# Designing a nanobody against a NinX family phage protein

The target is a NinX family phage protein from Morganellaceae.

Target sequence: MNKYRDKSDYEINKLIARLNDGIHIDDEITDIDCYIQSQSSPSSVLSCNGHISYLIYDFCNNPSDAMPIVIENGISLIFDTGCKAWVAGIAYWVDGCEWQISYEVERMNQYRAAMELFLMMKDAENEK

Starting nanobody, numbered sequentially like the target: QVQLVESGGGLVQAGGSLRLSCAASGRTLDNYNVGWFRQAPGKEREIVGAINWNGGNTYYADSVRGRVTISRDYAQNTVYLQMNSLKPEDTAVYYCAAVNVYKSPNPLDAEGYDYWGQGTQVTVSS

The predicted pose of the binder on its target:
Amino acid sequence: MNKYRDKSDYEINKLIARLNDGIHIDDEITDIDCYIQSQSSPSSVLSCNGHISYLIYDFCNNPSDAMPIVIENGISLIFDTGCKAWVAGIAYWVDGCEWQISYEVERMNQYRAAMELFLMMKDAENEK
Amino acid sequence: QVQLVESGGGLVQAGGSLRLSCAASGRTLDNYNVGWFRQAPGKEREIVGAINWNGGNTYYADSVRGRVTISRDYAQNTVYLQMNSLKPEDTAVYYCAAVNVYKSPNPLDAEGYDYWGQGTQVTVSS
């Protein structure tokens, strides 16, 4: 069951950012430049550093944020031409010389699909 | 927190059939790969077959291919191993095992299974 399917991109991005020790998310945005950016990029997660600068993260929509996670976790992104949608899944080789894909997240946005899959993979790691 | 209980083992004559059941509790197996393993006396445990989380793929060891079928009943939270044309060399303790698909996506990865049942004895007489 995909408990992330109905969450907003911002909620997904925030959950992913919290798994990264190098990303600090302030509960209160007090810097005017960070506040202005938060209003113009509503799906983005802002990491403000010392009131002088900030980093912008949007794992669901920015390939440079998403692809390191995709690559590190061996996530395959496949466009299904029949459904005209992207599938994120984990591929493996099966006896009889054919590839199989275990668990598939289907979305029009390939990065959103991959991030949903990644979060479910992390949930499973913490099951025990 | 998944608990697996095998049942259906017993004594059967060669050429006979037997259906093993793996009942799960604690969690539904909706997102779990399930494998059947067996261990004969003095031998290493070996995979018999596996079924992936959505039931779309089943895999069988060459030694049992064509003689066994794995199926799932999601409503009963149970996985079955139907064994036909049984041979004395099928004598073993049979175990079911399960793992969350997001943790170990390849059902043939024997090292990836987290939860194991206690086993059920199958004895095939000649």

Nothing here was measured in a lab: every structure and outcome is a computed prediction.

## The binding loops

How do N57I and Y102L rate as changes to the binder? Its Asn57, in CDR2, hydrogen bonds to the target's Gln100. Its Tyr102, in CDR3, hydrogen bonds to the target's Tyr103 and lies against that residue, Leu117, Met120 and Met121.

Most likely beneficial, and this variant becomes the working design. Ile57 rests on Gln100, while Leu102 keeps Tyr103 and both methionines, which plausibly suit a flexible, nonpolar side chain. The binder's Tyr115 gains a hydrogen bond to the target's Glu127, and its Asn31 loses one to the target's Met1 backbone. Neither change can take sole credit.

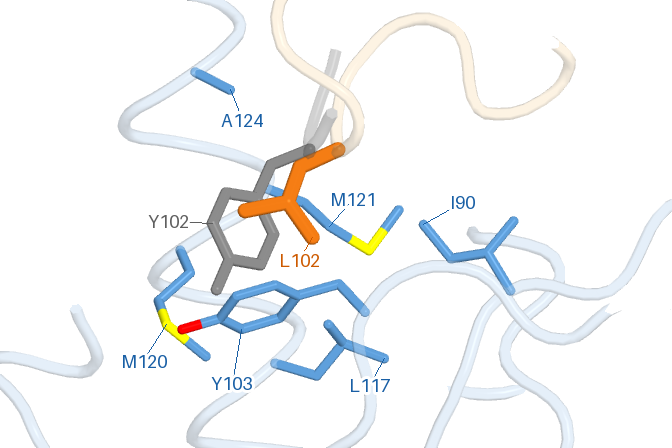
Y102L, with the old side chain in gray, the new one in orange, and target residues including Tyr103, Met120 and Met121 in blue. Dashes in these pictures mark polar contacts in a single prediction; only those that persist from model to model count as bonds in the text.

How do Y32E and Y115I alter recognition of the target? The binder's Tyr32, in CDR1, and Tyr115, in CDR3, both hydrogen bond to the target's Glu127.

Predicted recognition worsens, so both tyrosines stay. Neither replacement makes a lasting contact. Isoleucine cannot donate a side-chain hydrogen bond, and glutamate probably repels Glu127.

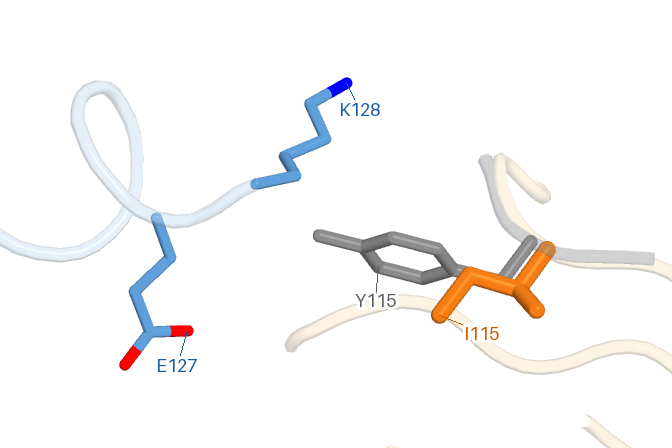
Y115I beside the target's Glu127 and Lys128.

## Position 102 and the surrounding loops

Do N100I and L102F reduce affinity? The binder's Asn100, in CDR3, touches the target's Ala124 and hydrogen bonds to Glu127. Leu102 sits against the target's Tyr103, Met120 and Met121.

Yes, predicted affinity falls sharply. The variant has no reliable pose, so any reason is an inference. Isoleucine removes a polar partner for Glu127, and phenylalanine may fit differently against the methionines.

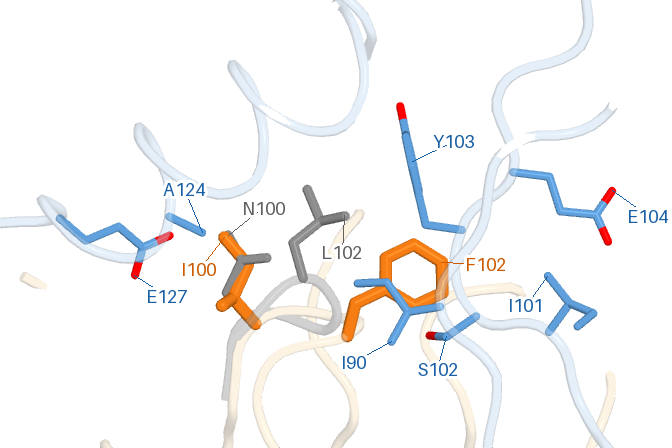
N100I and L102F laid onto the earlier design's pose, near target residues including Tyr103, Ala124 and Glu127.

What is the verdict on Y32P with L102F? These replace the binder's Tyr32, a hydrogen bond donor to the target's Glu127, and the leucine beside the target's methionines.

Most likely very harmful, with no dependable binding arrangement. Proline lacks tyrosine's hydroxyl and may bend CDR1, though the phenylalanine could also contribute.

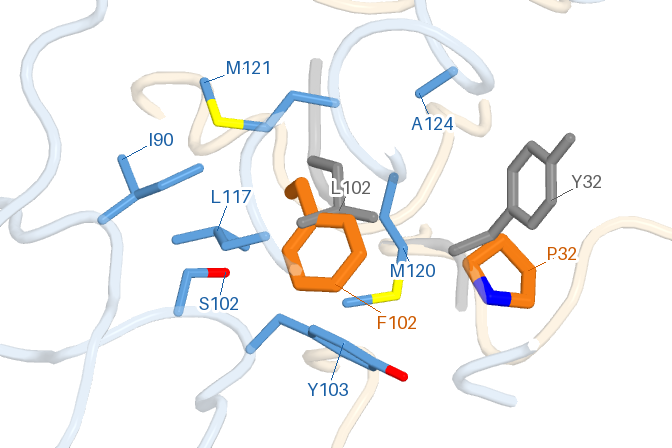
Y32P and L102F laid onto the earlier design's pose, with target residues including Tyr103, Met120 and Met121.

What do Y32I and I57S do to recognition? The binder's Tyr32 bonds to the target's Glu127, and its Ile57 leans on the target's Gln100.

Modelled recognition becomes far worse, and the binder cannot be placed with confidence. Isoleucine cannot replace the bond to Glu127, while serine offers less packing surface. Either loss could matter.

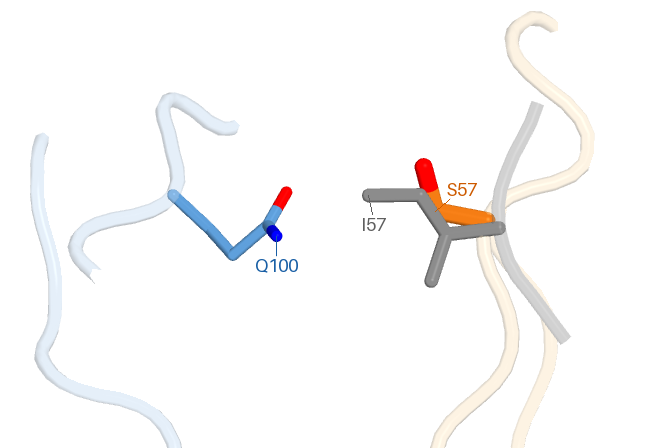
I57S next to the target's Gln100.

Do L102F and P105G weaken binding? The binder's Leu102 touches the target's Tyr103 and methionines, and its Pro105, also in CDR3, rests on the target's Ile90.

Yes, greatly, according to the prediction, which finds no convincing pose. Glycine removes a nonpolar ring and loosens the backbone, which may unsettle a loop also taking on a bulkier residue.

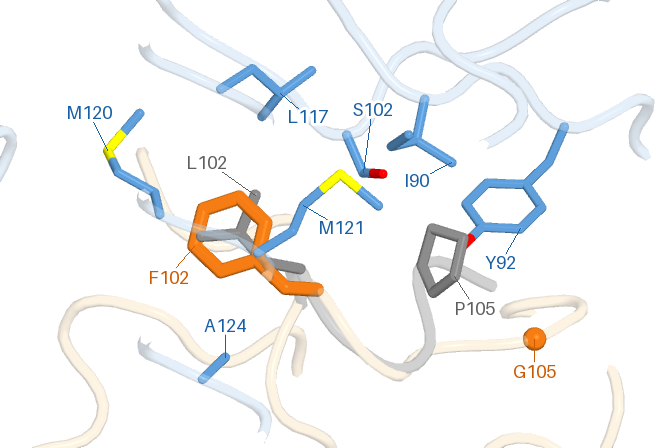
L102F and P105G with target residues including Ile90, Met120 and Met121.

How should we rate V101H with L102W? The binder's Val101 lies against the target's Ser102 and Tyr103, and its neighbour Leu102 against Tyr103, Met120 and Met121.

Very harmful, most likely, and the pose becomes uncertain. Two larger side chains in a row may crowd this stretch of CDR3, but the variant cannot separate their effects.

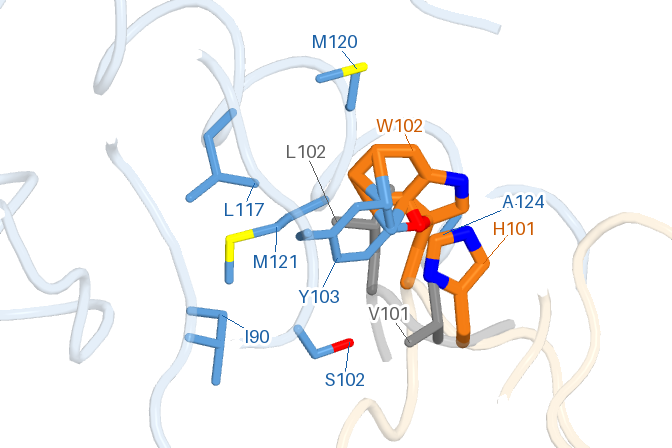
V101H and L102W near target residues including Ser102, Tyr103, Met120 and Met121.

## CDR1 and the flanks of CDR3

How does recognition respond to N31D and N100L? The binder's Asn31 only grazes the target's Met1 and Tyr103. Its Asn100 touches the target's Ala124 and bonds to Glu127.

It is predicted to deteriorate badly, leaving no trustworthy pose. Leucine is close to asparagine in size but lacks its amide, so the missing bond to Glu127 is a reasonable suspect.

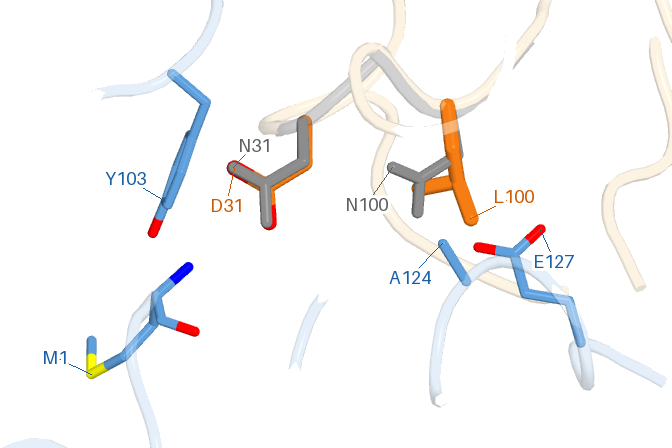
N31D and N100L laid onto the earlier design's pose, with the target's Met1, Tyr103, Ala124 and Glu127.

Does pairing N31D with V101P lower affinity? The binder's Asn31 brushes the target's Met1 and Tyr103, while its Val101 sits against the target's Ser102 and Tyr103.

Yes, predicted affinity drops. Asp31 gains a hydrogen bond to the Met1 backbone, but Pro101 scarcely reaches Ser102 and Tyr103. The binder's Lys103 takes over from its Asn100 against the target's Ala124, and its Tyr115 loses the bond to Glu127. Proline may be reshaping CDR3.

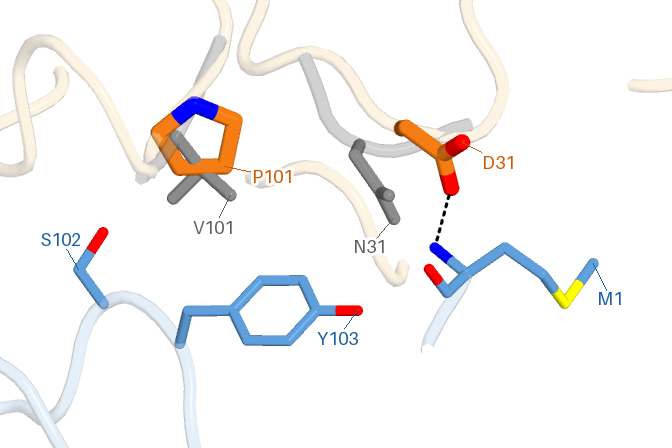
N31D and V101P with the target's Met1, Ser102 and Tyr103.

How do N100L and N106Y rate together? The binder's Asn100 contacts the target's Ala124 and Glu127, and its Asn106, further along CDR3, lies on the target's Tyr92.

Most likely very harmful, with no well-defined pose. Position 100 again loses its polar group, and a tyrosine at 106 may need more room than is available.

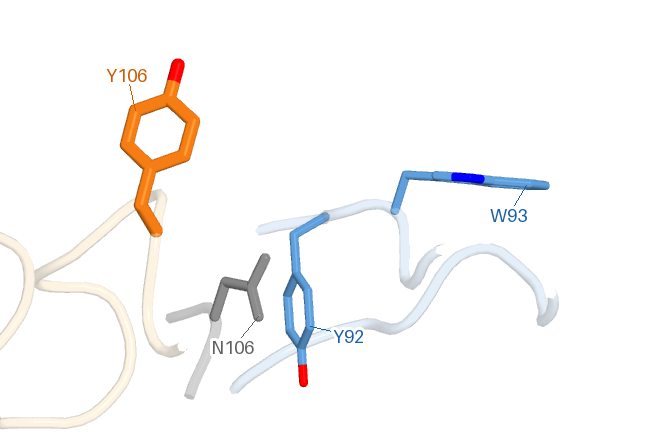
N106Y laid onto the earlier design's pose, beside the target's Tyr92 and Trp93.

How do V101T and N106V affect recognition? The binder's Val101 touches the target's Ser102 and Tyr103, and its Asn106 touches the target's Tyr92.

Computed recognition is much worse, and no reliable arrangement emerges. Both swaps roughly preserve size, and the contacts do not explain so large an effect.

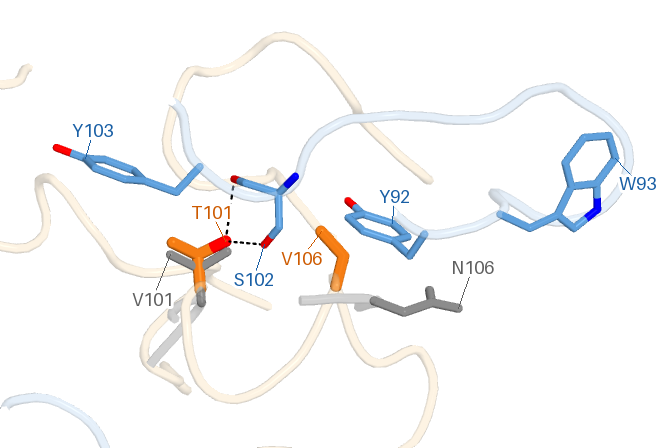
V101T and N106V with the target's Tyr92, Trp93, Ser102 and Tyr103.

Do L102P and Y115F cost affinity? The binder's Leu102 meets the target's Tyr103 and methionines, while its Tyr115 bonds to the target's Glu127.

Yes, the predicted loss is large, and the binder's placement is unclear. Proline shortens the side chain and constrains the loop, while phenylalanine lacks the hydroxyl that reached Glu127. Both are plausible causes.

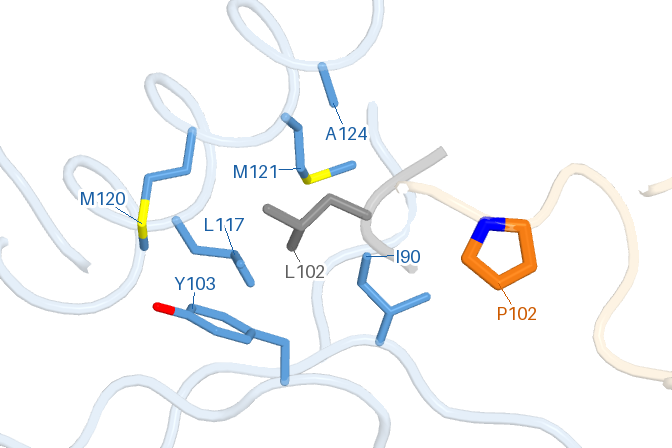
L102P laid onto the earlier design's pose, near target residues including Tyr103, Met120 and Met121.

## The target's strands and helix

What is the verdict on T58A with V101H? The binder's Thr58, in CDR2, has no lasting contact with the target. Its Val101 rests on the target's Ser102 and Tyr103.

Most likely highly beneficial, and this becomes the working design. The pose shifts: His101 touches and hydrogen bonds to the target's Glu104, and Ala58 forms a backbone-to-backbone hydrogen bond with the target's Asp95. The binder's Asn52 and Trp53 settle on the target's Tyr92, with Asn52 also bonding to the Trp93 backbone. In exchange, the binder's Trp53 and Leu102 leave the target's Tyr103, and its Ile57 leaves Gln100.

Histidine can donate a hydrogen bond to a carboxylate, which valine cannot, and the smaller alanine may let CDR2 approach more closely. Neither change is tested alone. The earlier result with L102W suggests that His101's effect depends on the changes accompanying it.

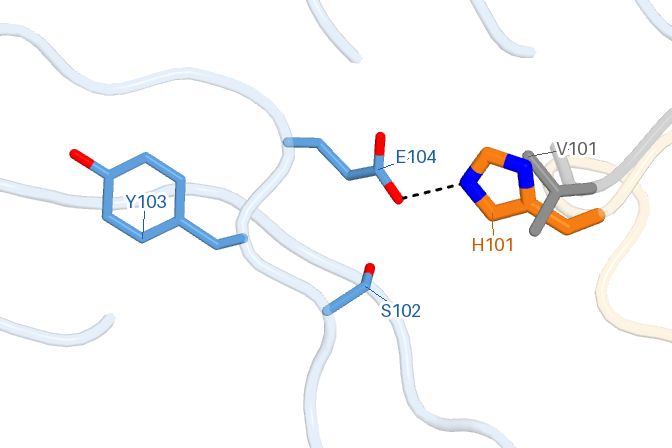
V101H with the target's Ser102, Tyr103 and Glu104.

How do Y32K and S104G alter recognition? The binder's Tyr32 lies against the target's Glu127 and bonds to it. Its Ser104, in CDR3, bonds to the backbone of the target's Ala91.

Predicted recognition worsens greatly, with no credible pose. Lysine complements Glu127 in charge but may not reproduce the ring's fit, and glycine removes a hydroxyl while making CDR3 more flexible.

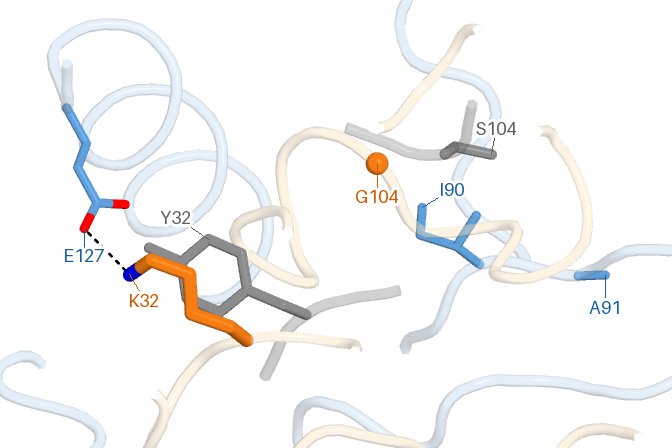
Y32K and S104G with the target's Ile90, Ala91 and Glu127.

Do R27M and L102F reduce affinity? The binder's Arg27, in CDR1, forms a salt bridge with the target's Glu127. Its Leu102 now touches the target's Glu104, Met120 and Met121.

Yes, predicted affinity falls steeply, and the working design stands. Met27 makes no steady contact. Phe102 keeps leucine's partners and adds the target's Leu117, but the binder's Asn100 loses its bond to Glu127 and its His101 stops packing against Glu104. The extra nonpolar contact apparently cannot offset these losses and the missing salt bridge.

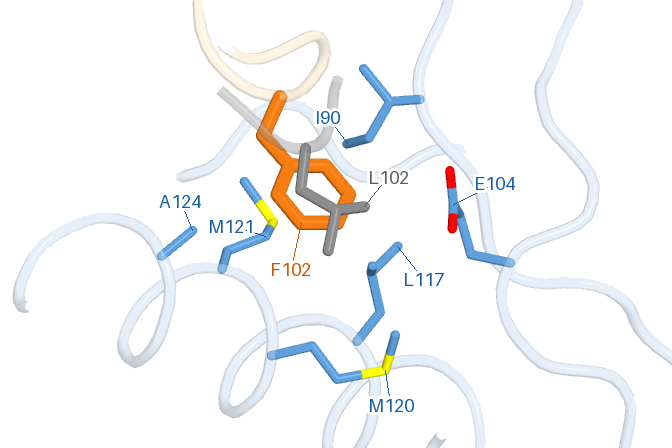
L102F among target residues including Glu104, Leu117, Met120 and Met121.

## The whole interface

The best design carries N57I, T58A, V101H and Y102L. It is predicted to bind far better than the starting nanobody, with a confidently modelled interface.

Its sequence: QVQLVESGGGLVQAGGSLRLSCAASGRTLDNYNVGWFRQAPGKEREIVGAINWNGGIAYYADSVRGRVTISRDYAQNTVYLQMNSLKPEDTAVYYCAAVNHLKSPNPLDAEGYDYWGQGTQVTVSS

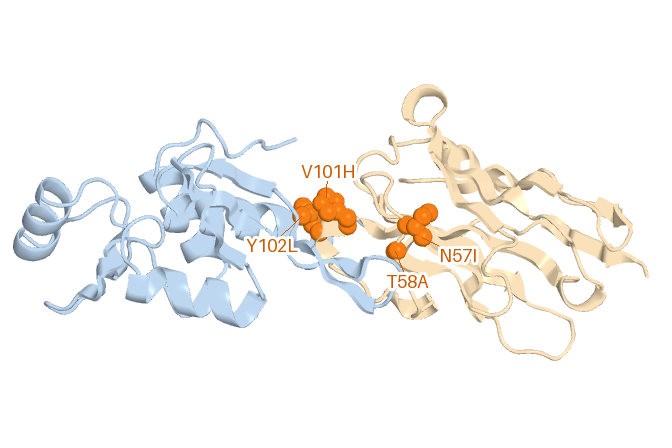
The final complex, with the target in pale blue, the binder in pale orange and the side chains that differ from the start as orange spheres.

The predictions favor surrounding the target's helical Glu127 with positive charge and hydrogen bond donors, supplied by the binder's Arg27, Tyr32 and Asn100. On the nearby Met120 and Met121, they favor leucine at binder position 102, with His101 beside it as a polar partner for the target's Glu104.

Along the target's strand from Ala91 to Trp93, the predictions favor a mix of hydrogen bonding and packing. The binder's Ser104 bonds to Ala91, its Asn52, Trp53 and Asn54 gather around Tyr92, and its Asn106, Pro107 and Leu108 cover Trp93. The target's Asp95 takes backbone hydrogen bonds from binder positions 57, 58 and 60, with a small alanine at 58, plus a salt bridge from the framework's Arg65.

Because the changes all come in pairs, the cautions are tentative. The predictions argue against removing Glu127's partners, placing phenylalanine or tryptophan at binder position 102, or introducing proline or glycine at the loop positions tried. Every variant that does so fares worse.